Side-chain replacements in an antibody Fv modelled against a Rhodococcus DUF7572 protein

The target was a DUF7572 domain-containing protein from an unclassified Rhodococcus, possibly a single domain of it: MPTATLIEESMSWWQPGTNLYRLSKPLDGHEWIAISVPQNAYDSDATVHPSTAYGASVADHDGNGLVPLRRYPDLTHAETLLAIGYEVTDGTYS

The starting Fv, numbered sequentially along each chain, was: VH: EVKLLESGPGLVQPSQTLSLTCTVSGFSDPLSSASWVRQPPGKGLEWIAAIYRYGKTEYNSALKSRLSINRDTSKSQVFLKMNSLQTEDTAIYFCTRKDLEESYIYWGPGTMVTVSS VL: DIQMTQSPPSLSASLGDKVTITCQASQDIERLLAWYQQKPGKAPRQLIRYASPLSLGTPSRFSGSGSGRDFSFSISNVASEDIASYYCLQSDNGYTFGAGTKLEIK

In silico complex, binder last:
Amino acid sequence: MPTATLIEESMSWWQPGTNLYRLSKPLDGHEWIAISVPQNAYDSDATVHPSTAYGASVADHDGNGLVPLRRYPDLTHAETLLAIGYEVTDGTYS
Amino acid sequence: EVKLLESGPGLVQPSQTLSLTCTVSGFSDPLSSASWVRQPPGKGLEWIAAIYRYGKTEYNSALKSRLSINRDTSKSQVFLKMNSLQTEDTAIYFCTRKDLEESYIYWGPGTMVTVSS
Amino acid sequence: DIQMTQSPPSLSASLGDKVTITCQASQDIERLLAWYQQKPGKAPRQLIRYASPLSLGTPSRFSGSGSGRDFSFSISNVASEDIASYYCLQSDNGYTFGAGTKLEIK
């Protein structure tokens, strides 16, 4: 099973609850993704967005950088990775 | 220990409104998502409604016009209302709750609802 | 709406057999598929989530595989406590159960 490595937790320039992951196998051509899990009553969907290695947003082929690659109701970060076929790792190496 | 318990009227007449309550104990997450599933006697399972962590709801499309799911987080309760009951709505009704820490789904024992004149 | 086609509707096995049940989704649901066991007169129990990870307390003789539209569920070394009906559940768009498979022991 491909892996997703947590690179940064709670990126402050994204909406709250957004983590950066590096993928061992690209998702829709993207090696880096941001997964947001909502922290408020207005949106309960987890979203997957393409990202750079530094957590910057990436526009899709049509120039739509705010359109998620995936959207799921009521998933955590770990569950979202399982849904798209990735095993999570915490990214710690000493 | 997590325990779910459904309660409802047992016997109701056609055209009446069903009101079900699911109460959970031993569960520390009052915002956990919940759902209702029914099973007519001798038949398979049918999902009917869900309410998610932050209040978004989702309904079985064939039943949506007759359904309402709500909750009271202070009492650890989830409610199902179904209008315009028919005899085909006779089933065991189960509630479920999601435990995020274990990524596990808890089920109640179900409550039988019989719609008969 | 997503339809789930589950096969077979029933099967009969001997103790120690391996059995396999399949579900096919009407569209790509990625890995958003779970497998449930329901013993007579009891509530369902989730055995597998997201196509293959075992849920808490599921014995290792149970397994699941697949992604996209085609999914398999297997019981290795079938035991008498495995007498039950088995259901797949998709959760990609709404929720849809398969019609179920009744497992009996010869």

All structures and outcomes described here were computed, and none rests on a binding measurement.

In the first trial, arginine in place of light Tyr50 was predicted to make the interface much weaker. The tyrosine, in CDR-L2, had rested against Glu79, Leu82 and Ala83 on a target helix, whereas the variant could not be positioned reliably. A charged side chain probably suited this partly nonpolar patch poorly, even with a glutamate nearby.

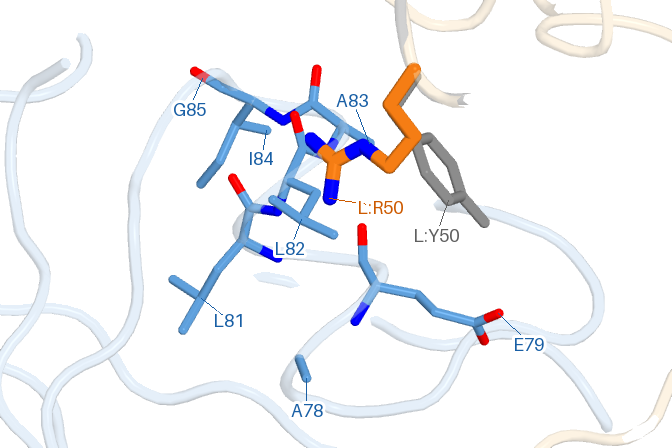
Arginine (orange) in place of light Tyr50 (gray), overlaid on the earlier design's pose, with target residues (blue) including Glu79, Leu82 and Ala83. Dashes in these pictures mark polar contacts in a single prediction; the description keeps to bonds found in a majority of the models.

Valine in place of light Glu30 brought predicted binding down relative to the baseline, still the starting design. This CDR-L1 glutamate had formed a salt bridge with target Arg70 and both touched and hydrogen-bonded to Tyr72. The variant's pose was uncertain, but valine could supply neither polar interaction, which plausibly explained the loss.

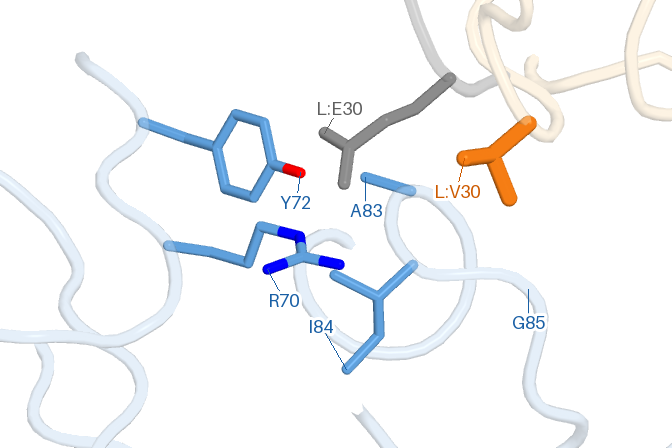
Valine in place of light Glu30, near target Arg70 and Tyr72.

With aspartate in place of light Tyr50, modelled binding fell sharply. Again no dependable pose emerged. A short carboxylate would be expected to cover target Leu82 and Ala83 poorly and to repel Glu79, although the earlier arginine result suggested that the sign of the charge was not the whole problem.

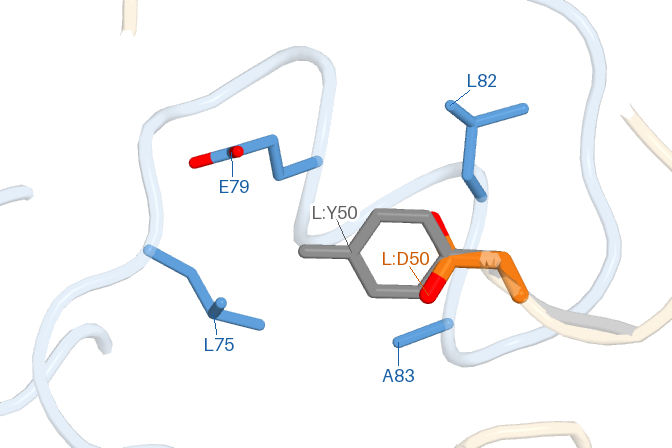
Aspartate in place of light Tyr50, overlaid on the earlier pose beside target Glu79, Leu82 and Ala83.

Arginine in place of heavy Lys56 probably made a worse binder. The CDR-H2 lysine had formed a salt bridge with target Asp45, but arginine only grazed Asp45 and Pro73. Heavy Ser103 gained a hydrogen bond and contact with target Glu79, apparently without compensating. Keeping the positive charge had not preserved the pairing.

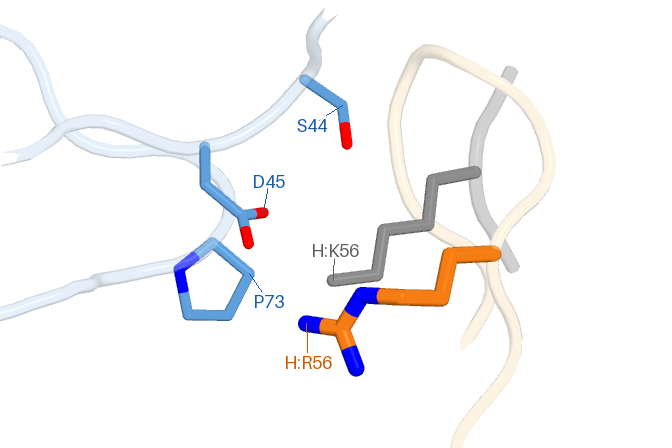
Arginine in place of heavy Lys56, near target Asp45 and Pro73.

The computed outcome of lysine in place of light Leu32 was a large loss of engagement. The CDR-L1 leucine had nestled against target Tyr72 and Ala83. No trustworthy arrangement was found for the variant, and the likely cost was the introduction of a charge into a hydrophobic contact.

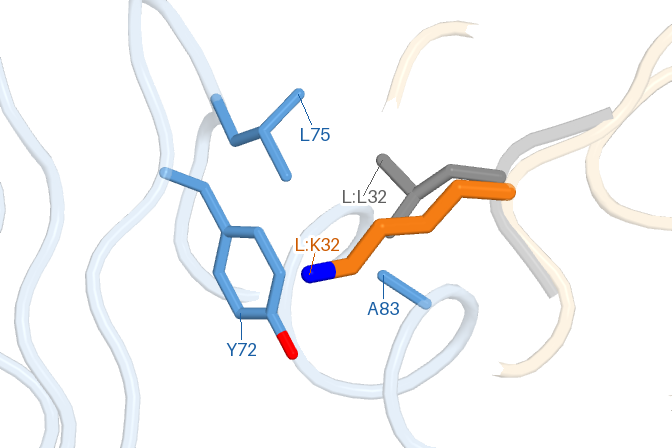
Lysine in place of light Leu32, overlaid on the earlier pose beside target Tyr72, Leu75 and Ala83.

Phenylalanine in place of light Arg31 gave a tighter predicted grip on the target. This CDR-L1 position kept its contact and backbone-to-backbone hydrogen bond with target Ala83, and now also lay against Ile84 and Gly85. Light Glu30 gained packing against target Arg70, while heavy Leu100 eased away from Thr76. The ring's broader coverage of the helix end probably accounted for the gain, and this variant became the baseline.

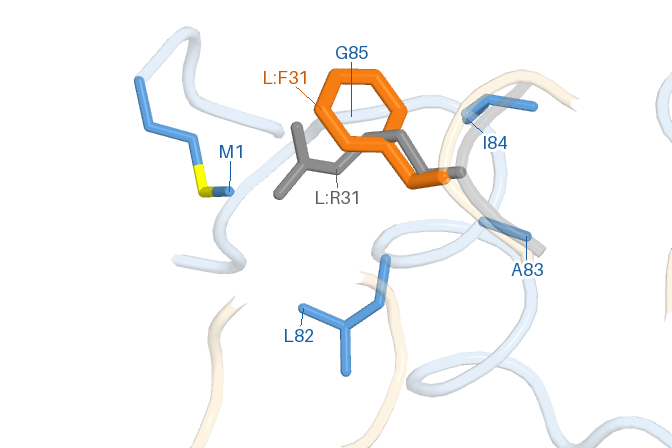
Phenylalanine in place of light Arg31, near target Ala83, Ile84 and Gly85.

Under the next replacement, arginine in place of heavy Leu100, the modelled interface became stronger. The CDR-H3 leucine had only brushed target Thr76, whereas arginine packed against it and formed a salt bridge with Asp74. Heavy Ser103 also came into contact with target Glu79. A long, basic side chain seemed well matched to this acidic loop, and the baseline thereafter carried both light Phe31 and heavy Arg100.

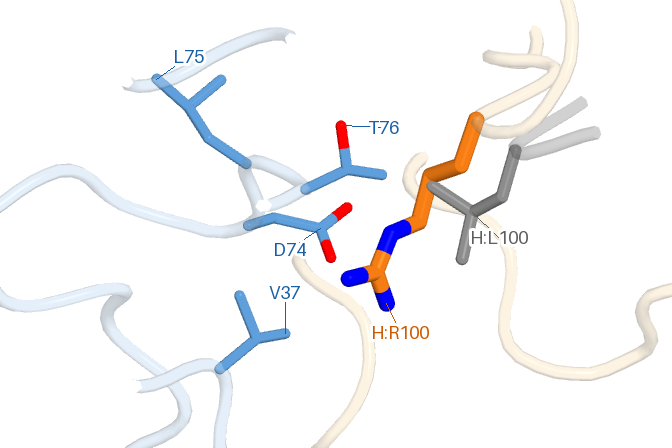
Arginine in place of heavy Leu100, near target Asp74 and Thr76.

Aspartate in place of heavy Tyr52 sent predicted binding far below the baseline. The CDR-H2 tyrosine had covered target Pro73 and Asp74, but aspartate scarcely reached Asp74. Although heavy Arg53 gained contact with that residue, the heavy Lys56 salt bridge to Asp45, the light Glu30 packing against Arg70 and the light Phe31 backbone bond to Ala83 all disappeared. Exchanging a ring for an acid beside an acid appeared to unsettle both chains.

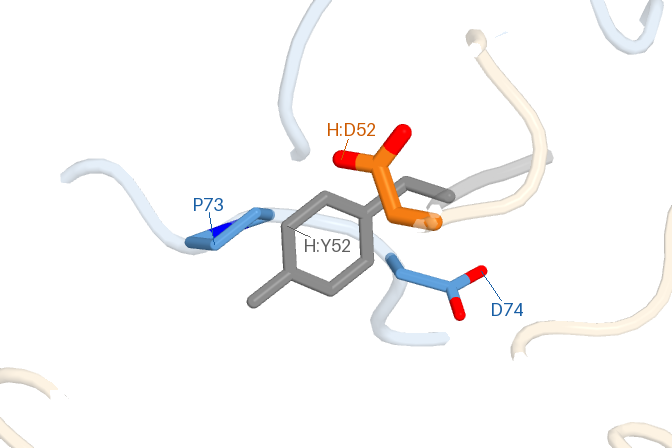
Aspartate in place of heavy Tyr52, near target Pro73 and Asp74.

With phenylalanine in place of light Leu32, computed binding dropped steeply. The ring retained the contacts with target Tyr72 and Ala83 and added Leu75, while light Glu30 lost its packing against Arg70. These changes hardly explained so large a decline. Together with the lysine trial, the result suggested a site sensitive to shape as well as hydrophobicity.

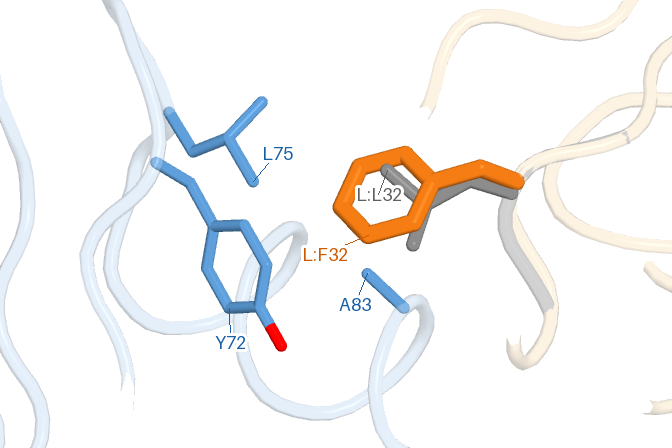
Phenylalanine in place of light Leu32, near target Tyr72, Leu75 and Ala83.

Histidine in place of light Tyr50 was likely a much poorer binder, according to the prediction. It still touched target Glu79 and Leu82 and added a hydrogen bond to the Glu79 backbone, but no longer met Ala83. The smaller, more polar ring presumably gave up nonpolar coverage worth more than the new bond.

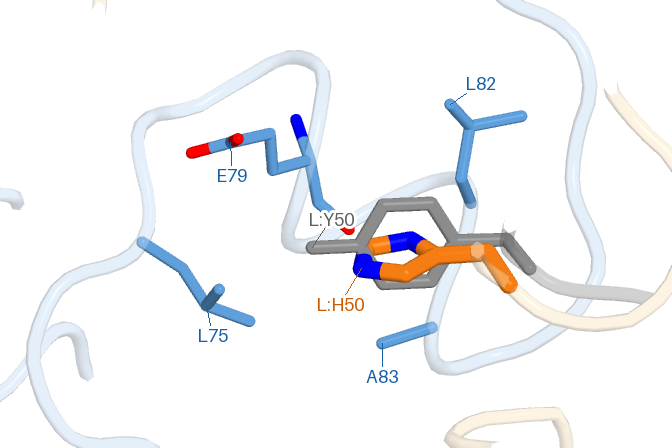
Histidine in place of light Tyr50, near target Glu79, Leu82 and Ala83.

For histidine in place of light Phe31, the predicted outcome was essentially no change. The backbone bond to target Ala83 and the contacts with Ala83 and Gly85 survived, and only Ile84 was lost. Either ring apparently sufficed, which implied that touching Ile84 was dispensable. The baseline kept phenylalanine.

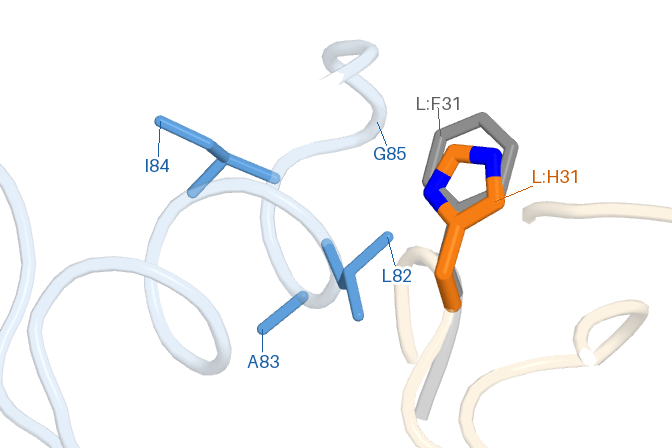
Histidine in place of light Phe31, near target Ala83, Ile84 and Gly85.

Arginine in place of heavy Gly55 left the modelled grip neither appreciably tighter nor looser. Neither residue made persistent contact with the target from this CDR-H2 position. Neighbouring heavy Tyr54 gained a hydrogen bond to the backbone of target Asn40, without evident benefit, and glycine was retained.

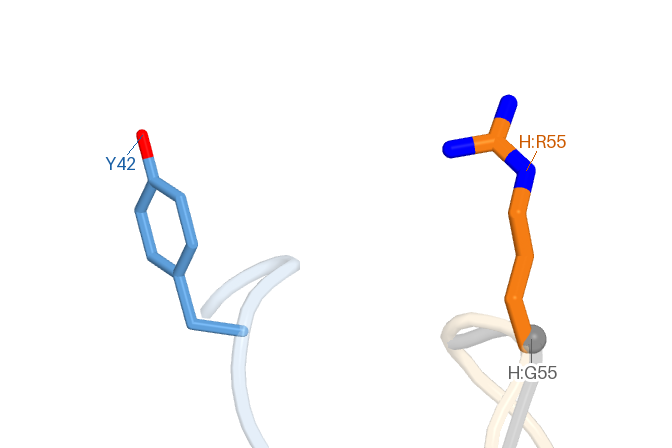
Arginine in place of heavy Gly55, shown with target Tyr42.

Under aspartate in place of heavy Ser33, the interface was predicted to become far weaker. The CDR-H1 serine had hydrogen-bonded to target Asp74, and the replacement set two negative charges close together. Heavy Lys98 lost its hydrogen bond to the Asp74 backbone, while heavy Arg100 gained one and the backbone of heavy Arg53 also bonded to Asp74. Repulsion probably outweighed these rearrangements.

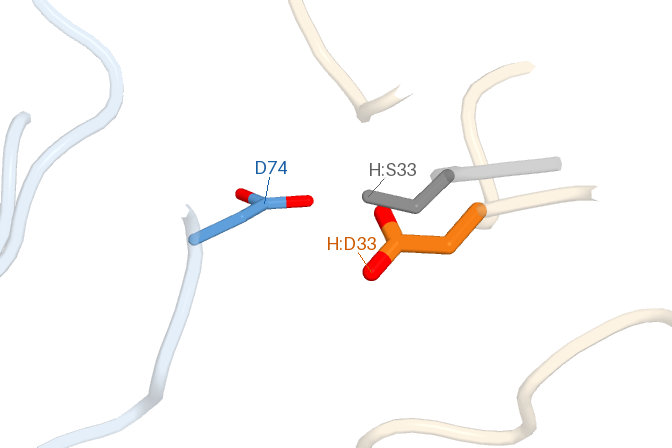
Aspartate in place of heavy Ser33, near target Asp74.

Methionine in place of light Tyr50 held predicted binding about level with the baseline. It kept the contacts with target Leu82 and Ala83 and exchanged Glu79 for Leu75. Set beside the arginine, aspartate and histidine trials, this suggested that the position needed a sizeable, largely nonpolar side chain, aromatic or not. Tyrosine remained in the baseline.

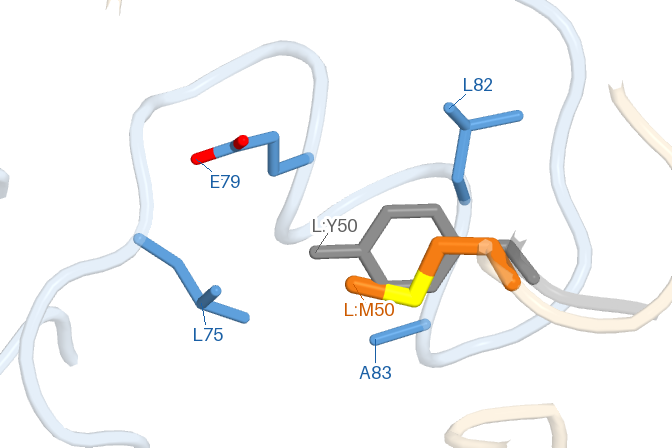
Methionine in place of light Tyr50, near target Leu75, Leu82 and Ala83.

When arginine in place of light Tyr50 was tried on the current baseline, computed binding fell heavily. As before, a residue that had covered target Glu79, Leu82 and Ala83 gave way to a variant with no reliable placement. Light Phe31 and heavy Arg100 had evidently not made a charge tolerable here.

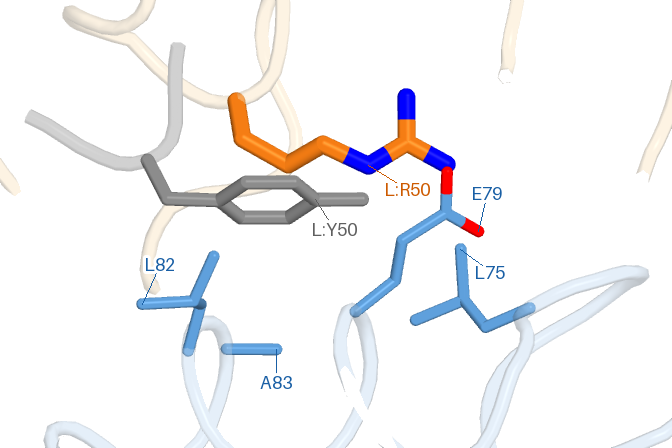
Arginine in place of light Tyr50, near target Leu75, Glu79, Leu82 and Ala83.

The best design therefore combined phenylalanine in place of light Arg31 with arginine in place of heavy Leu100. It was predicted to bind far better than the start, with moderate confidence in the modelled interface, and its sequence was: VH: EVKLLESGPGLVQPSQTLSLTCTVSGFSDPLSSASWVRQPPGKGLEWIAAIYRYGKTEYNSALKSRLSINRDTSKSQVFLKMNSLQTEDTAIYFCTRKDREESYIYWGPGTMVTVSS VL: DIQMTQSPPSLSASLGDKVTITCQASQDIEFLLAWYQQKPGKAPRQLIRYASPLSLGTPSRFSGSGSGRDFSFSISNVASEDIASYYCLQSDNGYTFGAGTKLEIK

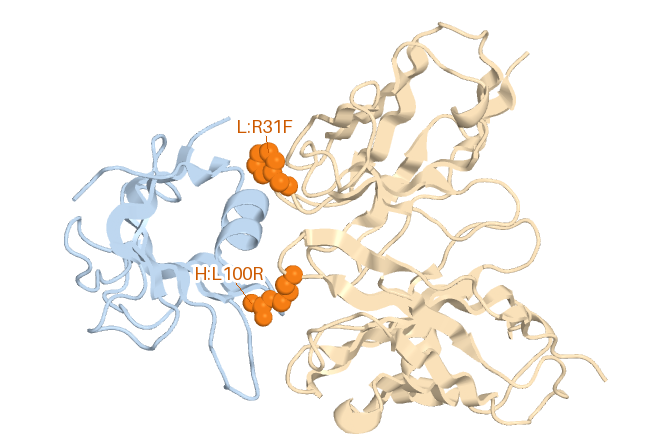
The final complex, with the target pale blue, the binder pale orange and the side chains that differ from the start as orange spheres.

Overall, the predictions favored basic and hydrogen-bonding heavy-chain residues around the target's acids. Target Asp74 was met by heavy Ser33, Arg53, Lys98 and Arg100, with heavy Tyr52 covering it and Pro73. Heavy Lys98 and Ser103 also engaged target Glu79, and Asp45 was better served by lysine than arginine at heavy 56. Heavy Tyr54 lay against target Asn40, Ala41 and Ser44, although neither it nor heavy 53, 98 or 103 was varied.

On the light chain, the predictions favored glutamate at 30 for target Arg70 and Tyr72, and well-fitted, uncharged side chains around Leu82 and Ala83: phenylalanine or histidine at 31, leucine at 32, and tyrosine or methionine at 50. They disfavored aspartate beside target Asp74, valine at light 30, lysine or phenylalanine at light 32, and charged or small polar side chains at light 50.